Designing a minibinder against a bacterial EVE domain-containing protein

How can a small protein grip a surface that water already suits so well? This site on a bacterial EVE domain-containing protein mixes lysines, arginines and polar side chains with a few aromatic rings, and a binder must compensate for the water it displaces.

Target sequence: MAYWLFKSEPGVWSWDDQVAKGDAGEEWDGVRNYQARNFMRDMAVGDRGFFYHSQAEKAVVGIVEVCAEAHPDSTTDDDRWDCVDIKAVKPLAQPVTLGQIKARDDLADMALVKSARLSVQPVTDAEWKIVCKMGGL

Starting binder: DIFFFLFLLFYLKIKFKLLYLEYKRNGGTEEAKIEYAKKSFQAIKDLYKQGLLNEEQVEIADTMLHQMNDELFKDDDDDDFDFDKYYYR

Co-folded model of the target and the binder:
């Protein structure tokens, strides 16, 4: 099982919007970054990820699960772009802010800290456990 | 050959730095940042259209641009600015 992080602008697609899609999940469409696409191509069904609200909130708010492996992005006919489907699993008991993550030495190498502008990123097993604990899980 | 590709990457690095300086000279505004994003991605696309980069090499150059943007804009107020929004689709 591998772990990931998905960034979303909450004014465009919020955690609540993701929850509303239920077990069917939703295509993680619109990604036009080769690195993020390549990470999505490495995902397997059952992998888990953090749902991160960008912009003003800057916080991890929930856990998602990959429910479809990489396939063509339905929002374009350009065959370079693939996406996965994800579904909401559960919210964190409390949000974990970017500021809280940056304050921890054991999270200093986390992609969220080092590659701020990458919208789909890997999370190590150790980082996953730390952030989940910070979020009350 | 590999030496020519490495030269093109060096050329692109210089061009990206010059475009960044233009962005700063234009006041570092959101409009100037959008123009930087469009021009920097266009520089890679121009080399591809000229036949100087293949598809795999475009991906390498694009990755280099993103790494440079992380460094060039590390102190920027808007750390969530999405450069990829301004790719031609």
């Amino acid at each position: 099982m591998a772990y990931w992080l998905f960034k979303s602008e909450p004014g465009v697609w919020s955690w609540d919007d993701q929850v509303a899609k239920g077990d069917a999940g939703e295509e993680w469409d619109g990604v036009r970054n080769y690195q993020a696409r390549n990470f999505m191509r490495d995902m397997a069904v059952g992998d888990r990820g953090f749902f991160y609200h960008s912009q003003a909130e800057k916080a991890v708010v929930g856990i998602v699960e990959v429910c479809a492996e990489a396939h063509p992005d339905s929002t374009t006919d350009d065959d370079r772009w693939d996406c996965v489907d994800i579904k909401a699993v559960k919210p964190l008991a409390q949000p974990v802010t970017l500021g809280q993550i940056k304050a921890r030495d054991d999270l200093a190498d986390m992609a969220l800290v080092k590659s701020a502008r990458l919208s789909v990123q890997p999370v190590t097993d150790a980082e996953w456990k730390i952030v989940c604990k910070m979020g009350g899980l | 050959d590999i030496f020519f590709f490495l030269f093109l990457l060096f050329y692109l690095k210089i061009k990206f730095k010059l475009l960044y300086l233009e962005y700063k000279r234009n006041g570092g505004t959101e409009e100037a940042k959008i123009e930087y994003a469009k021009k920097s991605f266009q520089a890679i696309k121009d080399l591809y259209k000229q036949g100087l980069l293949n598809e795999e090499q475009v991906e390498i150059a694009d990755t280099m641009l993103h790494q440079m943007n992380d460094e060039l804009f590390k102190d920027d107020d808007d750390d969530d600015f999405d450069f990829d929004k301004y790719y031609y689709r």

All structures and outcomes here are model-based predictions, untested by experiment. Each candidate is made from, and compared with, the best design so far. Residues belong to the binder unless labelled as the target's.

Candidate 1 is p.Asp62Ser + p.Thr63Lys + p.Asp84Asn + p.Arg89Leu. In helix 3, Asp62 and Thr63 rest against target Tyr34 and Gln35 respectively. Asp84, in helix 4, hydrogen-bonds to target Asn33, while Arg89 has no steady partner. Is binding impaired?

Prediction: Yes, severely. No reliable bound arrangement emerges, and no single edit can be blamed.

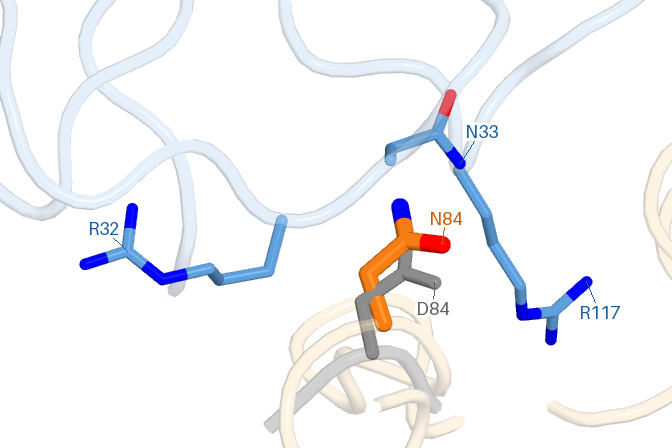
The p.Asp84Asn edit overlaid on the earlier pose, old side chain gray and new orange, with target Arg32, Asn33 and Arg117 in blue. Here and below, any dashes link polar atoms that lie close in one sampled model; the description keeps to bonds found in a majority of the models.

Candidate 2 is p.Glu59Arg + p.Asp62Val + p.Asp78Ile + p.Asp84Arg. Glu59, in helix 3, forms a salt bridge with target Arg37 and, like Asp62, touches target Tyr34. The loop backbone at Asp78 hydrogen-bonds to target Arg117, and Asp84 to target Asn33. Is this harmful or helpful to the complex?

Prediction: Very harmful. The binder cannot be placed confidently. Removing four acids and adding two arginines probably clashes with this basic site.

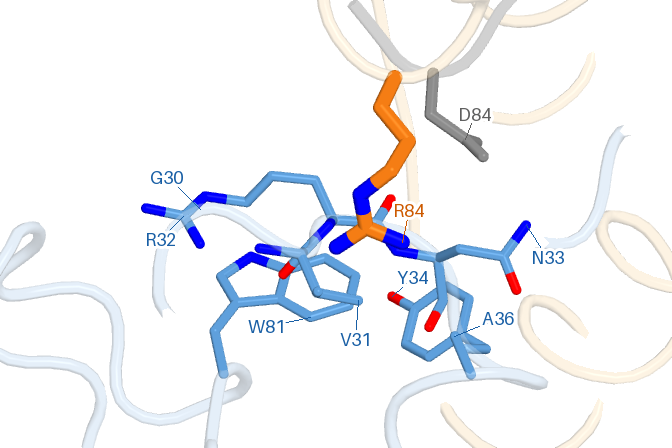
The p.Asp84Arg edit overlaid near target Arg32, Asn33, Tyr34 and Trp81.

Candidate 3 is p.Glu59Leu + p.Asp62Leu + p.Asp79Ile. It replaces both acids beside target Tyr34 and the loop aspartate paired with target Lys58. Will it bind worse?

Prediction: Yes, far worse, with no dependable docking. Hydrocarbon side chains cannot replace the two salt bridges, which may explain the loss.

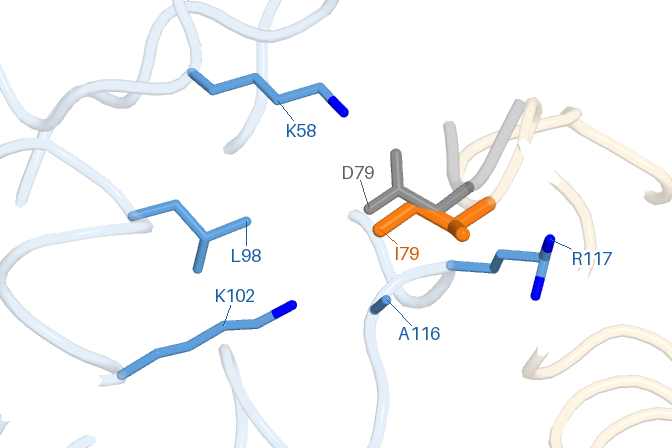
The p.Asp79Ile edit overlaid near target Lys58, Ala116 and Arg117.

Candidate 4, p.Phe81Leu, alters a loop residue that grazes target Arg117. Would it be worth keeping?

Prediction: Not especially; binding barely changes, and the edit is dropped. Leucine makes the same glancing contact, suggesting that the ring adds little.

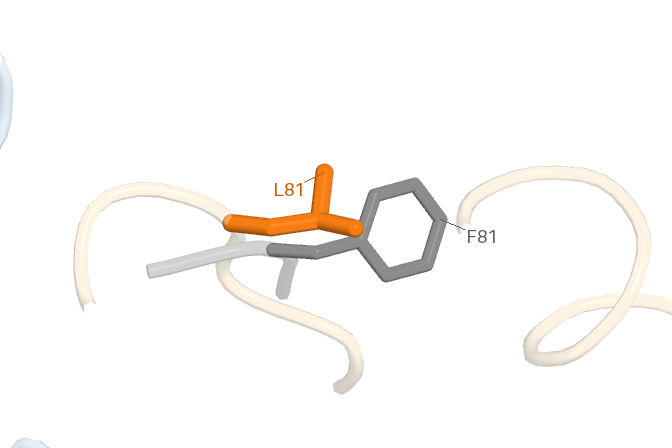
The p.Phe81Leu edit, with no target residue close enough to draw.

Candidate 5 is p.Tyr48Lys + p.Thr63Ile + p.Gln67Asn. Of the old residues, only Thr63 has a steady contact, with target Gln35. Do these edits impair binding?

Prediction: Not at all; it is greatly enhanced, and this becomes the best design so far. Ile63 lies against target Gln35, Asn67 brushes it, and Lys48 has no steady contact. Isoleucine's larger nonpolar surface may fit better, though its effect is not isolated.

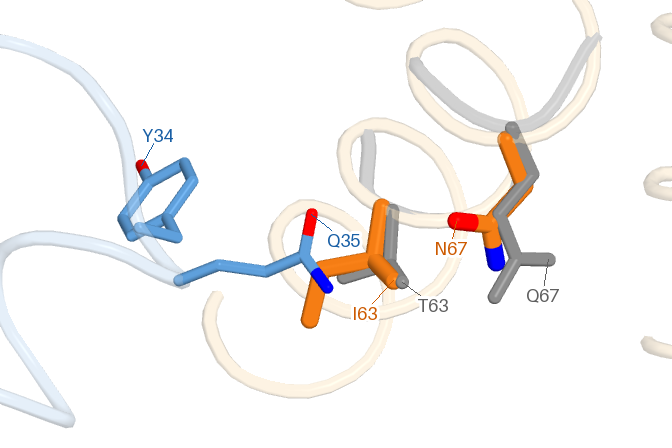
The p.Thr63Ile + p.Gln67Asn edits with target Tyr34 and Gln35.

Candidate 6 is p.Glu59Leu alone, replacing the glutamate that meets target Tyr34 and Arg37. Is it harmful or helpful?

Prediction: Very harmful. No convincing complex forms, probably because leucine cannot pair with the arginine's charge.

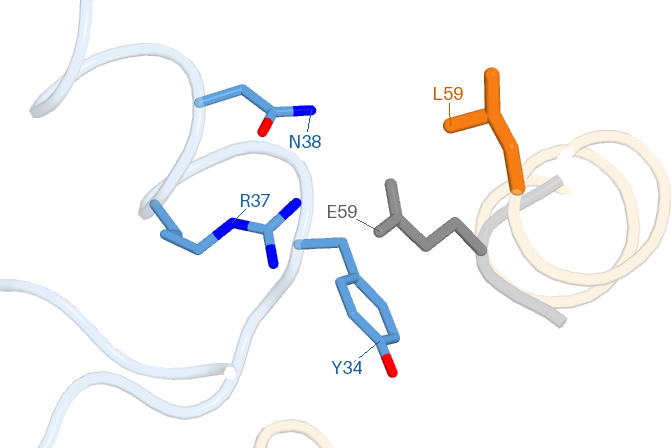
The p.Glu59Leu edit overlaid near target Tyr34, Arg37 and Asn38.

Candidate 7 is p.Val58Lys + p.Glu59Leu + p.Asp70Ala. Along helix 3, Val58 skims target Tyr34, Glu59 pairs with target Arg37, and Asp70 hydrogen-bonds to target Ser115. Is this variant going to bind worse?

Prediction: Yes, far worse, again without a reliable placement. Losing Glu59 could suffice, as it does alone.

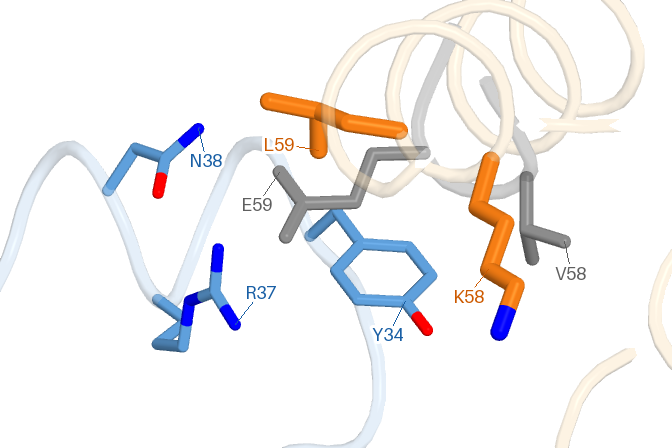
The p.Val58Lys + p.Glu59Leu edits overlaid near target Tyr34, Arg37 and Asn38.

Candidate 8 is p.Lys17Tyr + p.Phe41Lys + p.Glu56Asp + p.Asp62Glu. Only Asp62 has a steady partner, target Tyr34. Would these edits be worth keeping?

Prediction: No, binding declines. Glu62 keeps that contact, while Asp80 leaves target Gln55 partly and gains a salt bridge with target Lys7. The contacts do not clearly explain the decline.

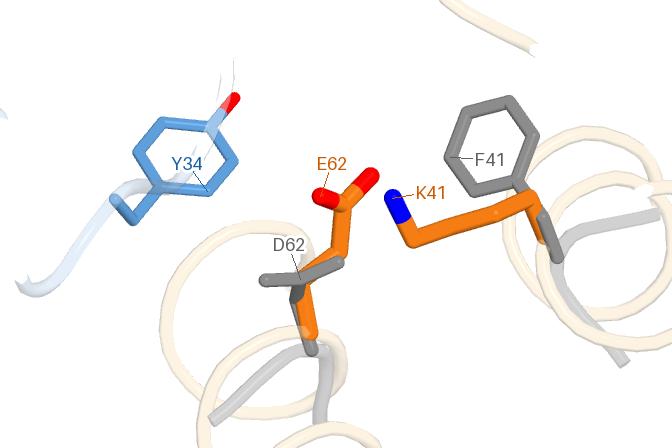
The p.Phe41Lys + p.Asp62Glu edits with target Tyr34.

Candidate 9 is p.Glu59Gln + p.Ile63Ala + p.Asn67Gly. It neutralizes the partner of target Arg37 and trims two residues beside target Gln35. Is binding impaired?

Prediction: Yes, greatly. Gln59 still touches target Tyr34 but lacks the salt bridge, and positions 63 and 67 lose contact. Both losses may matter, and glycine may also loosen the helix.

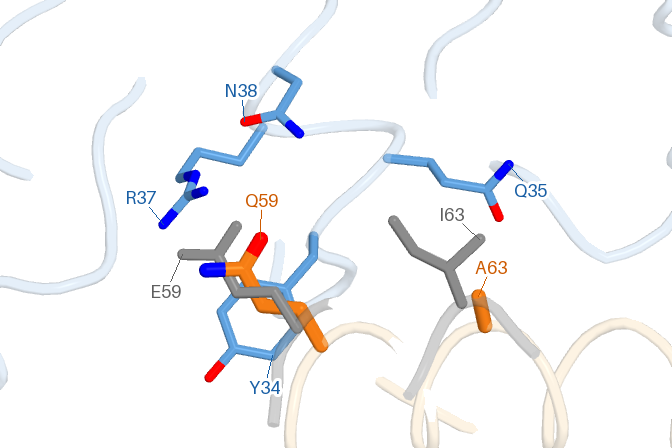
The p.Glu59Gln + p.Ile63Ala edits with target Tyr34, Gln35, Arg37 and Asn38.

Candidate 10 is p.Asp78Pro. In the best design so far, this loop aspartate has no lasting target contact. Does the edit harm or help the complex?

Prediction: It helps greatly and is carried forward. Pro78 nestles against target Ala116 and Arg117, Asp77 pairs with target Lys58, and the Asp79 backbone hydrogen-bonds to target Gln55. Proline probably both supplies packing surface and holds the loop in a useful shape.

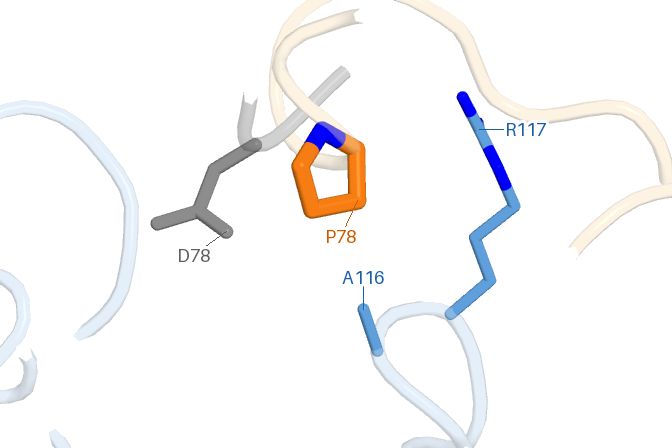
The p.Asp78Pro edit with target Ala116 and Arg117, the old binder overlaid on the new pose.

Candidate 11 is p.Asp62Phe + p.Leu72Ala + p.Pro78Asp + p.Asp84Asn. Asp62 meets target Tyr34, Pro78 target Ala116 and Arg117, and Asp84 target Asn33; Leu72 has no steady partner. Will it bind worse?

Prediction: Yes, far worse. Phe62 and Asn84 still touch the target, and the Asp78 backbone bonds to target Arg117, but the Asp77 salt bridge disappears. Reversing the proline edit is a likely cause.

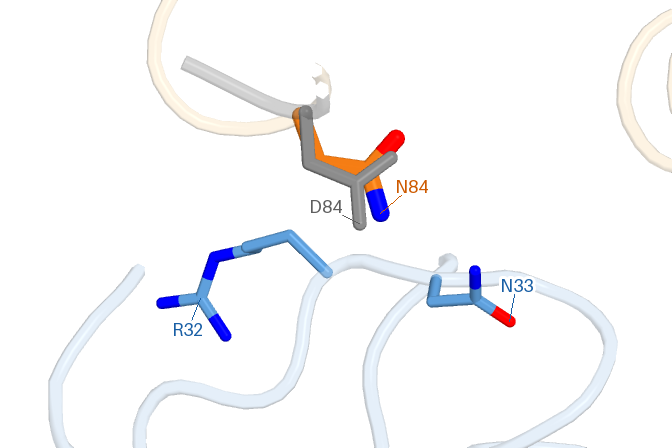
The p.Asp84Asn edit with target Arg32 and Asn33.

Candidate 12 is p.Arg25Ser + p.His66Glu + p.Asn67Gln + p.Pro78Asp. Arg25 lacks steady contact, His66 hydrogen-bonds to target Asn33, Asn67 grazes target Gln35, and Pro78 covers target Ala116 and Arg117. Would this set be worth adopting?

Prediction: No, binding declines sharply. The binder shifts, and although Glu66 hydrogen-bonds to target Tyr34 and Gln35, Asp79 loses its bonds to target Gln55. Removing the proline may outweigh any gain.

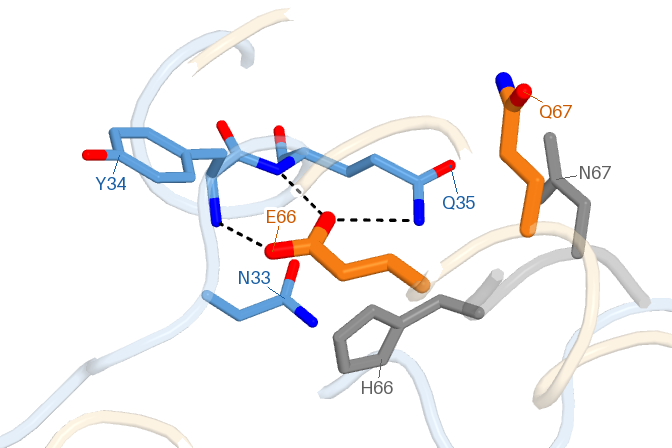
The p.His66Glu + p.Asn67Gln edits with target Asn33, Tyr34 and Gln35.

Candidate 13 is p.Phe41Arg + p.Asp62Phe + p.Asp70Glu. Phe41 has no steady partner, while Asp62 and Asp70 touch target Tyr34 and Ser115 respectively. Is binding impaired?

Prediction: No, it is roughly preserved, and the edits are not kept. The longer Glu70 hydrogen-bonds to the backbone of target Ala116 and Arg117, while Glu55 loses a bond to target Tyr34. Extra contacts need not bring a net gain.

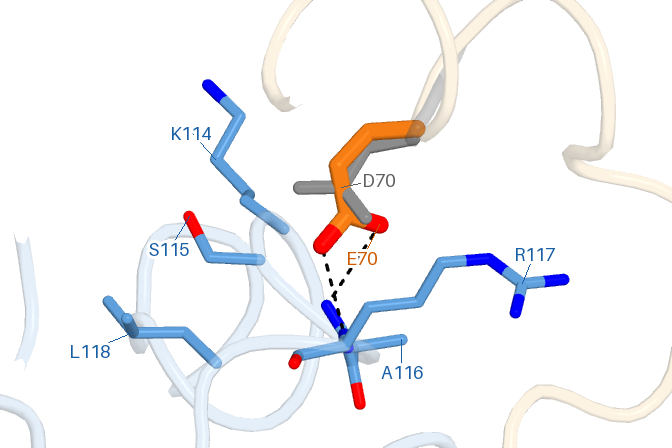
The p.Asp70Glu edit with target Lys114 through Leu118.

Candidate 14 is p.Asp62Phe + p.His66Glu + p.Asn69Asp + p.Asp70Glu, all in helix 3. In order, the old residues touch target Tyr34, Asn33, Arg117 (faintly) and Ser115. Is the combination harmful or helpful?

Prediction: Helpful, and all four edits are carried forward. Phe62 lies against target Tyr34. Glu66 hydrogen-bonds to target Asn33, Gln35 and the Tyr34 backbone, and Glu70 to the backbone of target Ala116 and Arg117. Comparison with candidate 13 points to Glu66, whose carboxylate suits these amide donors, but Asp69 or retaining Phe41 could contribute.

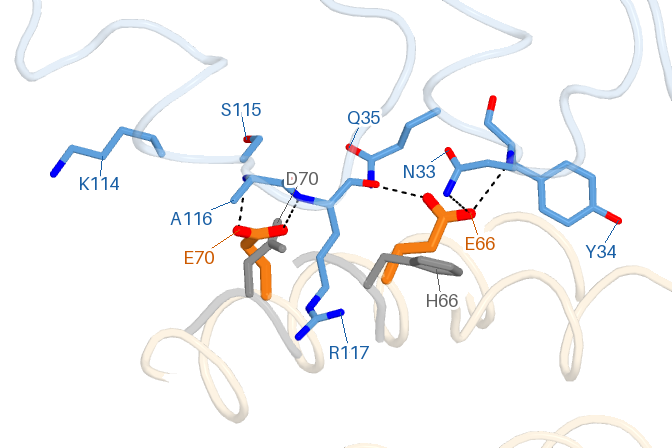
The p.His66Glu + p.Asp70Glu edits with target Asn33 through Gln35 and Lys114 through Arg117.

Candidate 15 is p.Asp79Asn. Asp79 pairs with target Lys58 and hydrogen-bonds to target Gln55. Is this variant going to bind worse?

Prediction: No, about equally, and Asp79 stays. Asn79 loses the salt bridge but still bonds to the backbone of target Gln55. Asp77, which also pairs with that lysine, may make this charge dispensable.

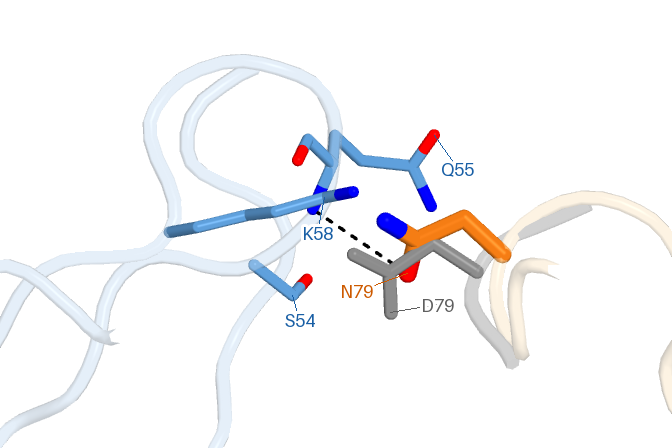
The p.Asp79Asn edit with target Ser54, Gln55 and Lys58.

Candidate 16 is p.Glu70Tyr + p.Pro78Glu + p.Phe81Tyr + p.Phe83Gln. All the old residues contact target Arg117, Phe81 through its backbone. Would these edits be worth keeping?

Prediction: No, binding falls steeply. The binder shifts, Tyr70 lacks glutamate's bonds to the target backbone, and Glu78 and Gln83 make only glancing contacts. Disturbing the cluster around target Arg117 is a plausible cause.

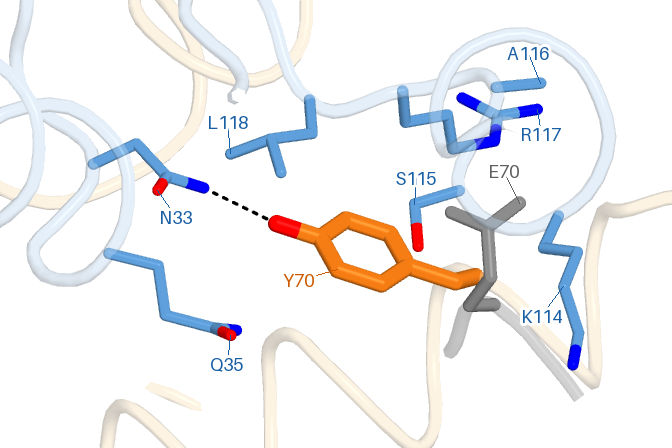
The p.Glu70Tyr edit with target Asn33, Ser115, Arg117 and Leu118.

Candidate 17 is p.Lys17Ser + p.Pro78Asp + p.Asp79Glu. Lys17 has no steady contact, Pro78 sits on target Ala116 and Arg117, and Asp79 links target Gln55 and Lys58. Is binding impaired?

Prediction: Yes, severely. Glu79 keeps only the salt bridge, Asp78 offers a backbone bond in place of packing, and Asp77 releases target Lys58. Proline loss is again the leading suspect.

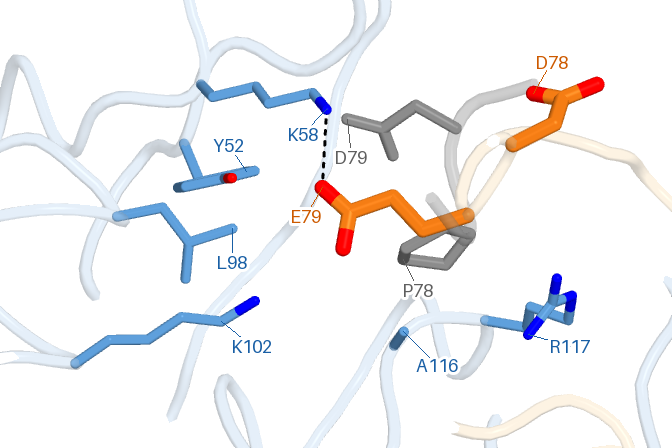
The p.Pro78Asp + p.Asp79Glu edits with target Lys58, Ala116 and Arg117, the old binder overlaid on the new pose.

The best design overall is candidate 14, predicted to bind far better than the start. It carries p.Tyr48Lys + p.Asp62Phe + p.Thr63Ile + p.His66Glu + p.Gln67Asn + p.Asn69Asp + p.Asp70Glu + p.Asp78Pro.

Final binder: DIFFFLFLLFYLKIKFKLLYLEYKRNGGTEEAKIEYAKKSFQAIKDLKKQGLLNEEQVEIAFIMLENMDEELFKDDDPDDFDFDKYYYR

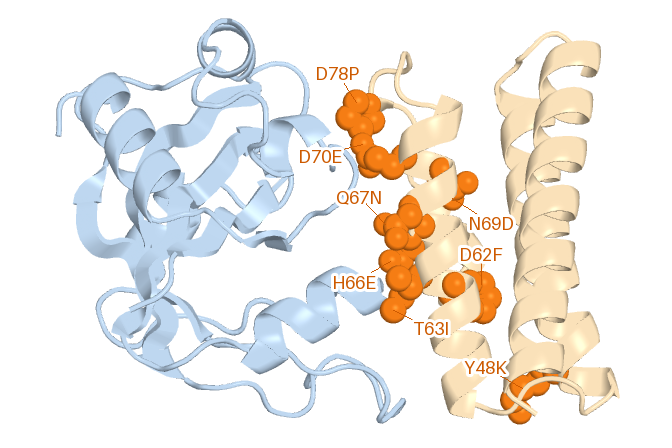
The final complex, target pale blue and binder pale orange, with side chains that differ from the start as orange spheres.

The predictions favor a helix 3 with well-placed acids: Glu59 for target Arg37, Glu66 for target Asn33 through Gln35, and Glu70 for the backbone of target Ala116 and Arg117. Between them, nonpolar Phe62 and Ile63 cover target Tyr34 and Gln35. In the loop they favor Pro78, with an acid nearby for target Lys58, while Phe83 and Asp84 meet target Arg117 and Asn33 respectively. Single edits support Glu59 and Pro78 most directly; the other preferences rest on combinations and contacts. The changes to avoid are removing the charge at 59, replacing Pro78, and exchanging several interface acids for nonpolar or basic residues.